# Design review: a minibinder for a DUF1801 domain protein

The target is a DUF1801 domain-containing protein from an Acidobacteriota bacterium, and the sequence used may be just one domain of it.

Target sequence: MATSSDFEAIFARLRSILAPHSVRLSVKADAPDHYCLEIPLSPKVNKGFPVGWVKIGRGYVSYHFMPVYMFPELRASISQKLRARMQGKSCFNFKVVDEDLFKELEQVTEKGFAIAKDAGYEP

The site spans helices, strands and loops, mixing aromatic and aliphatic side chains with lysines and exposed backbone. The binder has 79 residues.

Starting design: QDEEKLIKEVFELLEEKLKNSDFPESEKEKFEEFLENAKEILYYFLKNNLKAFISFIKFLLEIAKDIGDPPFFYFFFNQ

At the start, binder helix 2 lies against target Leu41 and Lys47, while helix 3 crosses target Phe49, Met66, Tyr69, Met70 and Tyr121. Helix 4 and the tail reach toward target Gln87 and Trp53.

All structures and changes in binding here are predictions, not measurements. Each candidate applies its edits to the running best binder, initially the starting design.

## Helix 3 and its neighbours

The first candidate changes Asn37 to Leu in helix 2, Ser55 to His in helix 3 and Phe77 to Tyr in the tail. Its predicted binding strength holds about steady, so the edits are dropped. Like the serine, His55 hydrogen-bonds to target Tyr121, but its ring also reaches target Phe71 and bonds to the backbone of target Met70. Binder position 37 stays against target Lys47, and position 77 still lacks a lasting contact. The added contacts bring no evident net gain.

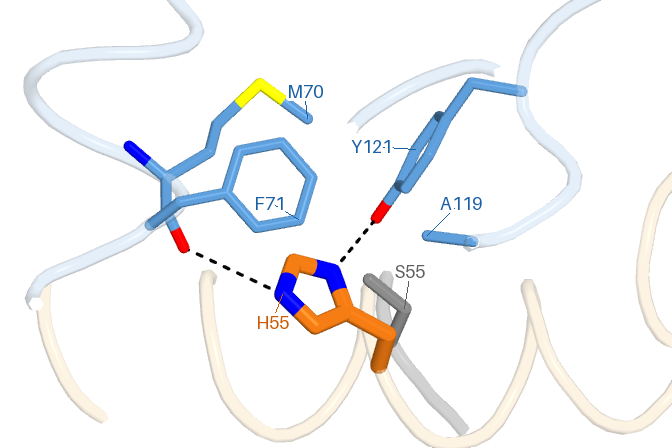
Ser55 to His near target Met70, Phe71 and Tyr121, with the old side chain gray, the new one orange and target residues blue. Only one of the repeated predictions is pictured each time, with dashes for its possible hydrogen bonds; a bond that most other predictions lack is treated as absent in the text.

Next under evaluation is Asn37 to Leu with two helix 4 edits, Tyr74 to Asn and Phe75 to Leu. The result is modelled as about as tight a binder as the running best, which stays. Binder Phe75 rests on target Gln87, Gly88 and Cys91, whereas leucine only grazes the surface, and position 74 loses a marginal contact. Neither ring appears essential.

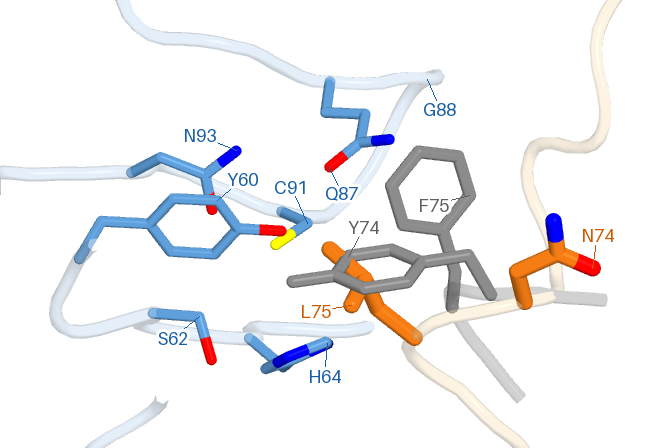
Phe75 to Leu and Tyr74 to Asn near target Tyr60, His64, Gln87 and Cys91.

For binding to the target, Ile41 to Leu in helix 2 with Ser55 to His is predicted to be beneficial, and this candidate becomes the running best. The isoleucine touches only target Leu41, while leucine, branching farther from the backbone, also reaches target Ile39 and Phe49. Binder His55 repeats its earlier contacts. The binder shifts, bringing its Phe34 onto target Phe49, Pro50 and Met66 and drawing its Tyr44 off target Ser42. Fuller hydrophobic burial along helix 2 is a plausible cause, though neither edit is tested alone.

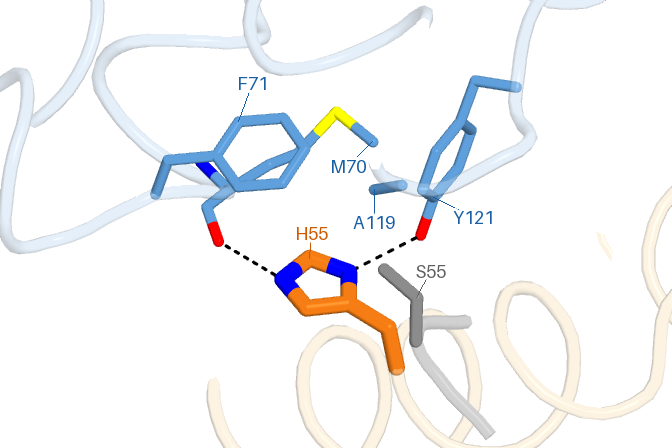
Ser55 to His beside target Met70, Phe71, Ala119 and Tyr121.

## The flanking helices

Swap in Glu33 to Asp and Glu40 to Gln, both in helix 2, and the candidate is expected to bind much like the running best, so it is set aside. Binder position 33 has no stable contact either way. Neutral Gln40 gives up the glutamate's salt bridge to target Lys47, suggesting that this charge pair contributes little.

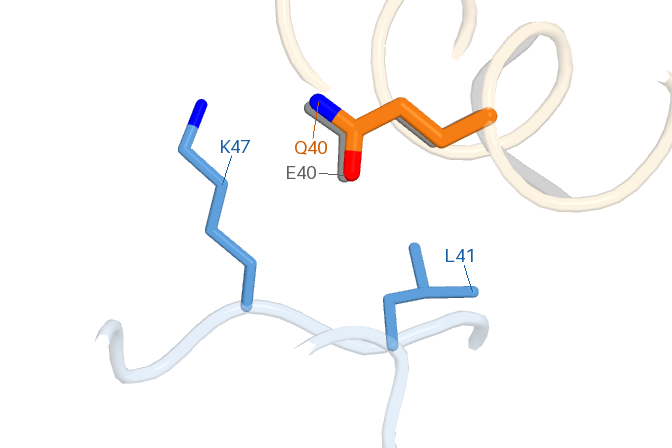
Glu40 to Gln beside target Leu41 and Lys47.

Computed affinity after Ile63 to Val in helix 3, Tyr74 to Asp and Phe77 to Tyr stands about level with that of the running best, which is retained. Valine is smaller but still hydrophobic, and it preserves the contact with target Tyr69. Binder Asp74 gains a hydrogen bond to target Gln87, perhaps offset by the cost of taking a carboxylate out of water. Binder Tyr77 merely brushes target Lys55.

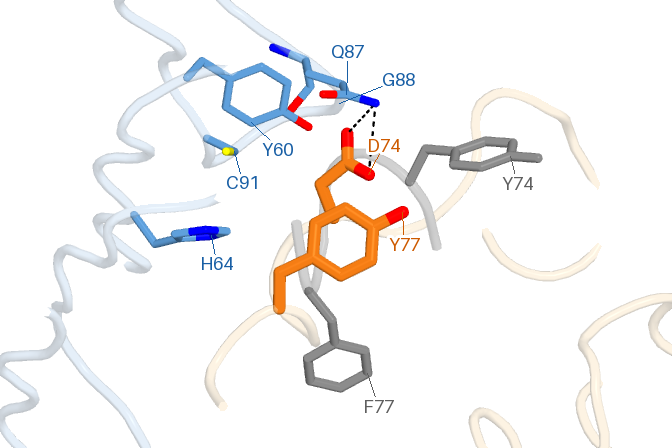
Tyr74 to Asp and Phe77 to Tyr near target His64, Gln87 and Cys91, with the old binder laid onto the new pose.

For the candidate with Glu40 to Phe and Tyr44 to Gln in helix 2, plus Glu62 to Gln in helix 3, predicted binding strength shrinks, and the edits are discarded. The salt bridges to target Lys47 and Lys89 disappear, despite new hydrogen bonds from binder Gln44 to the backbone of target Leu41 and from the backbone of binder Gln62 to target Tyr69. The Lys47 bridge already looks dispensable, so the Lys89 bridge or lost helix 2 packing on target Ile39 and Phe49 may matter more.

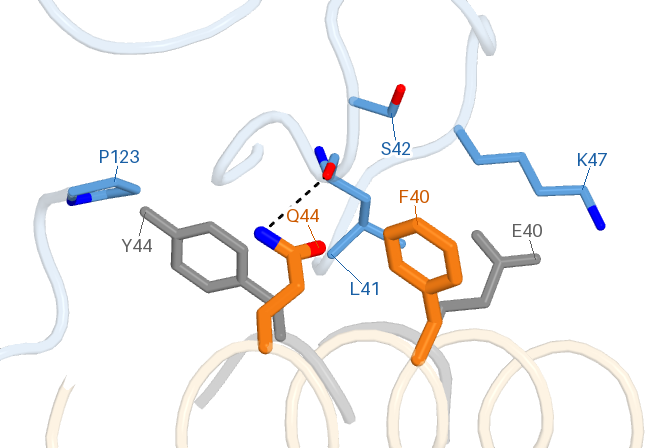
Glu40 to Phe and Tyr44 to Gln near target Leu41, Ser42, Lys47 and Pro123.

## Around target Met66 and Tyr69

The next candidate combines Phe45 to Gly in helix 2, Ile63 to Arg and Phe76 to Leu in the tail. It is modelled as a far looser binder and is rejected. No reliable bound arrangement emerges, so only the old contacts offer clues. Glycine removes the side chain resting on target Tyr121 and may destabilize the helix. Arginine brings charge to a hydrophobic contact with target Tyr69, and leucine replaces a ring lying on target Met66 and Tyr69.

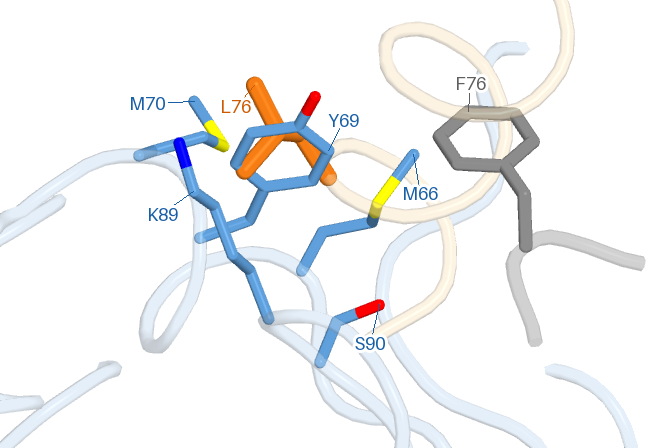
Phe76 to Leu near target Met66, Tyr69 and Met70, with the variant laid onto the earlier design's pose.

In helix 3, Phe59 to Tyr with Glu62 to Met is predicted to be highly detrimental to binding and is not kept. Binder Phe59 sits among target Met66, Tyr69 and Met70. Tyrosine trades Met66 for target Phe49, and its hydroxyl may be poorly accommodated in such greasy surroundings. Methionine cannot keep the salt bridge to target Lys89, and binder Phe34 loses part of its packing. Either edit could be responsible.

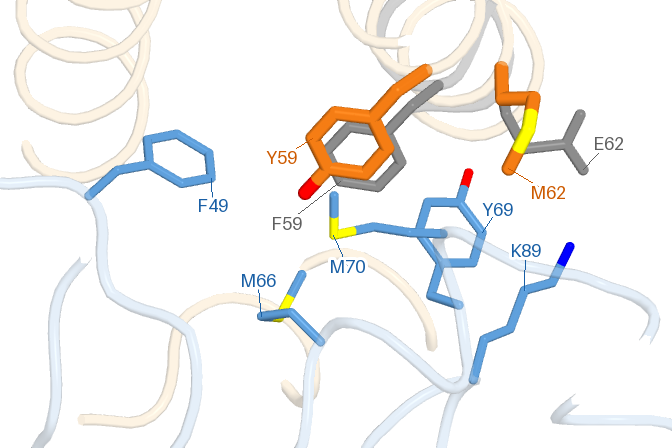
Phe59 to Tyr and Glu62 to Met among target Phe49, Met66, Tyr69, Met70 and Lys89.

Swap in Phe34 to Met in helix 2 and Phe72 to Glu in helix 4, and the predicted binding ends up weaker, leaving the running best in place. Methionine holds none of the ring's contacts with target Phe49, Pro50 and Met66. Binder position 72 leaves target Tyr69 for Gly88 and Lys89. Lost aromatic packing at either position could explain the decline.

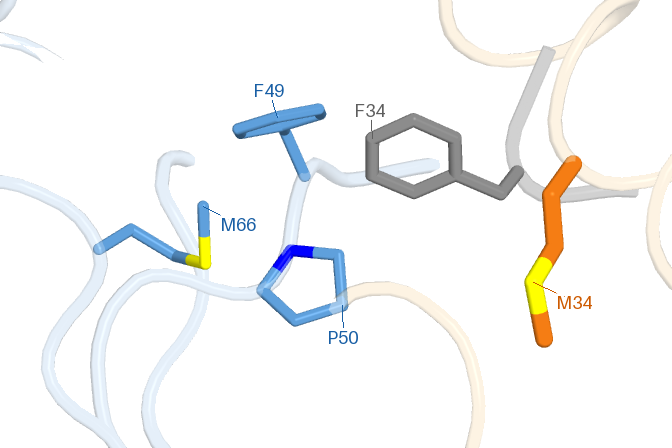
Phe34 to Met beside target Phe49, Pro50 and Met66.

## Helix 4 and the tail

Expected affinity after Phe72 to Lys, Phe75 to Leu and Asn78 to Phe stands roughly level with that of the running best, and none is adopted. Binder position 72 comes off target Tyr69, position 75 loses target Gln87 and a backbone hydrogen bond to target His64, and position 78 loses only faint contacts. This tolerance hints that the preceding decline owes more to binder Phe34, although glutamate and lysine at 72 need not behave alike.

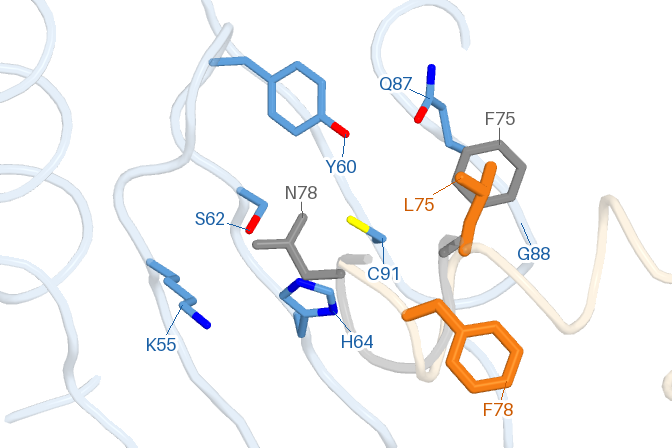
Phe75 to Leu and Asn78 to Phe near target Lys55, His64 and Gln87.

With Tyr44 to Leu, Phe45 to Leu and Phe76 to Ser, the computed strength of binding grows, and all three edits enter the running best. Binder Leu45 keeps the contact with target Tyr121, and position 44 remains marginal. Binder Ser76 surrenders the ring's packing on target Met66 and Tyr69. Elsewhere, binder Ala52, Phe56 and Tyr74 pick up target Tyr121, Met70 and Gln87, respectively. Smaller side chains may let the helices settle better, but the contacts do not clearly explain the gain.

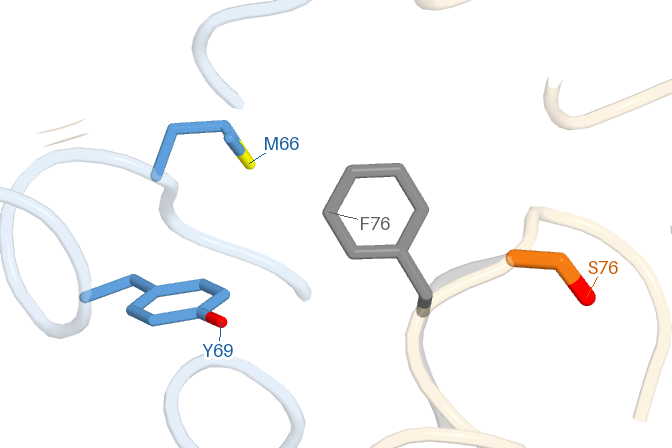
Phe76 to Ser beside target Met66 and Tyr69.

## Around target Phe49 and Tyr121

Leu41 to His is evaluated with two helix 3 edits, Ala52 to Arg and Glu62 to Asp. The candidate is predicted to bind far more loosely and is dropped. The more polar histidine keeps target Leu41 but loses target Ile39 and Phe49. Aspartate retains the charge but not the bridge to target Lys89, probably because it is shorter. Arginine adds hydrogen bonds to the backbone of target Gly120 and Tyr121, where alanine simply packs, but these do not rescue the combination.

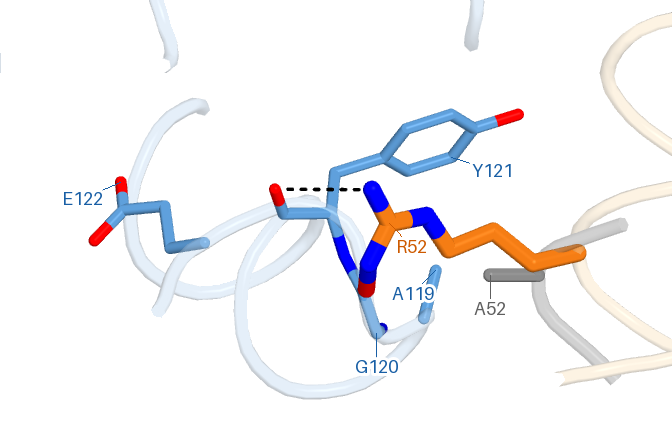
Ala52 to Arg beside target Ala119, Gly120, Tyr121 and Glu122.

Together, Asn37 to Tyr, Ala52 to Asn and Phe56 to Arg are computed to be severely detrimental to binding and are rejected. The binder cannot be placed with confidence. In the running best, Phe56 on helix 3 nestles among target Phe49, Met70 and Tyr121, where burying an arginine would probably be costly. The larger side chains at binder positions 37 and 52 could also crowd target Gly48 and Gly120.

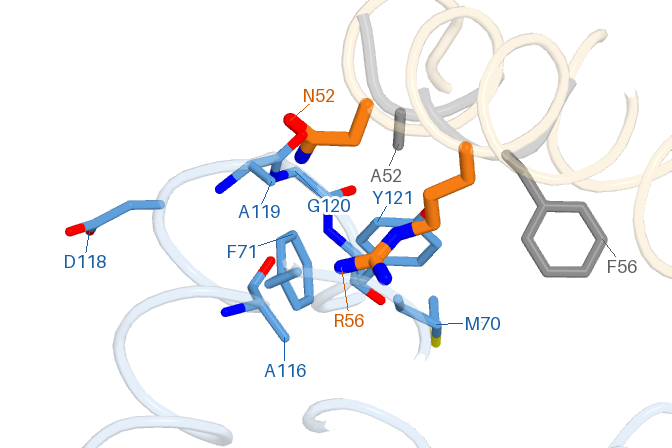
Phe56 to Arg and Ala52 to Asn near target Met70, Gly120 and Tyr121, with the variant laid onto the earlier design's pose.

Swap in Asn37 to Leu, Ile63 to Val and Phe77 to Tyr, and the modelled candidate binds much like the running best, which stays. Leucine forfeits the asparagine's hydrogen bond to the backbone of target Gly48 but lies against target Leu41 and Lys47. Valine again holds target Tyr69. Binder Tyr77 now meets target Pro50 and Trp53, possibly balancing some lost helix 2 packing.

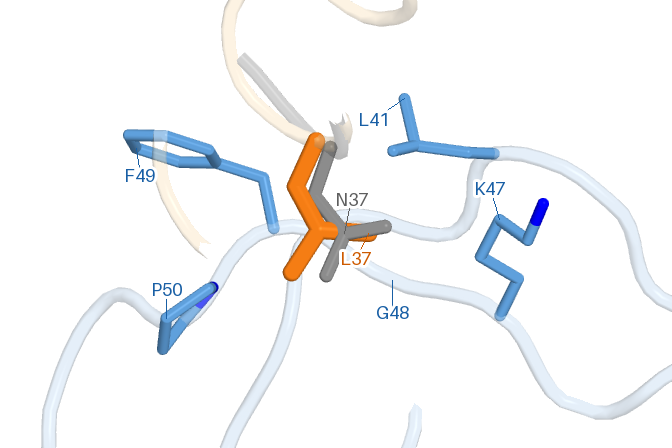
Asn37 to Leu near target Leu41, Lys47 and Gly48.

Predicted affinity after Phe56 to Tyr and Ile63 to Lys stands far below that of the running best, so neither is kept. No trustworthy complex is available to inspect. A hydroxyl among target Phe49, Met70 and Tyr121 may be unfavorable, as may a charge against target Tyr69. The latter would fit both the earlier arginine result and the tolerance of valine at binder position 63.

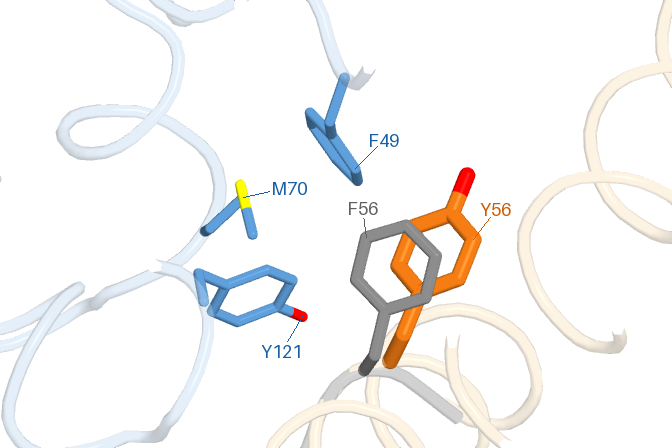
Phe56 to Tyr among target Phe49, Met70 and Tyr121.

## The loops at target Leu41 and Gln87

For the candidate with Glu40 to Val and Phe75 to Val, predicted binding strength is about unchanged, and the running best stands. Binder Val40 touches target Leu41 as the glutamate does, while Val75 exchanges target Met66 and Tyr69 for Gln87. Both positions again appear permissive.

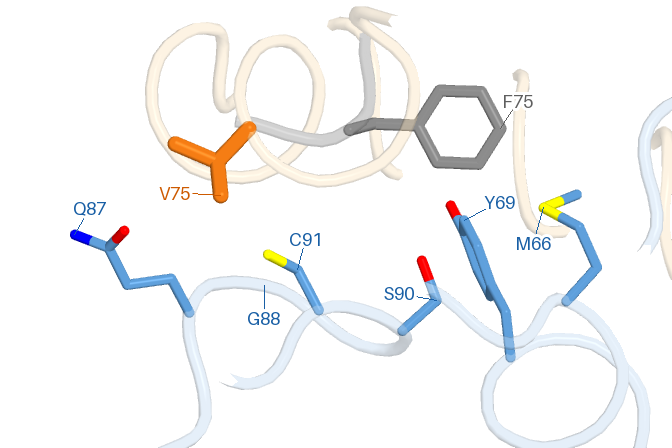
Phe75 to Val near target Met66, Tyr69 and Gln87.

## The whole interface

The overall best design carries Ile41 to Leu, Tyr44 to Leu, Phe45 to Leu, Ser55 to His and Phe76 to Ser. It is predicted to bind better than the start, with a confidently modelled interface.

Final design: QDEEKLIKEVFELLEEKLKNSDFPESEKEKFEEFLENAKELLYLLLKNNLKAFIHFIKFLLEIAKDIGDPPFFYFSFNQ

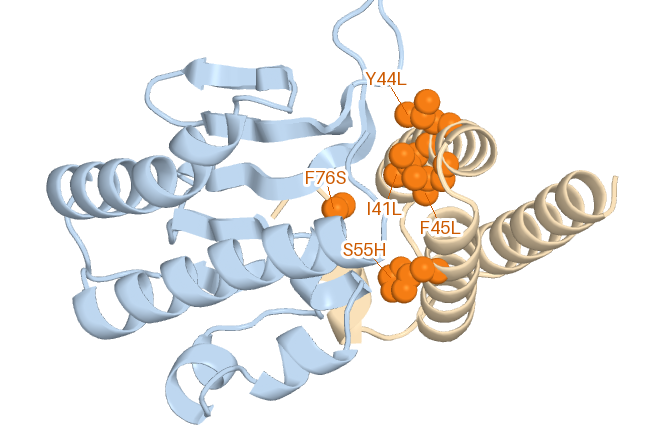
The final complex, with the target pale blue, the binder pale orange and side chains that differ from the start as orange spheres.

Because the edits come in groups, preferences at single positions are inferences. The predictions favor a hydrophobic face across binder helices 2 and 3. Binder Phe34 and Leu41 cover the patch around target Phe49, while binder Phe56 and Phe59 span target Met66, Tyr69, Met70 and Tyr121. Isoleucine or valine suits binder position 63, leucine suffices at 45, and a small alanine fits at 52.

Around that face, they favor binder His55 bonding to target Met70 and Tyr121, and binder Glu62 and the unedited Asp66 pairing with target Lys89. Helix 4 and the tail accept varied side chains, and extra contacts there bring no clear benefit.

The predictions argue against charges or hydroxyls in the hydrophobic face, glycine at binder position 45, bulk at 52, and giving up binder Phe34 or Glu62. They favor preserving the central packing over trading it for hydrogen bonds at the rim.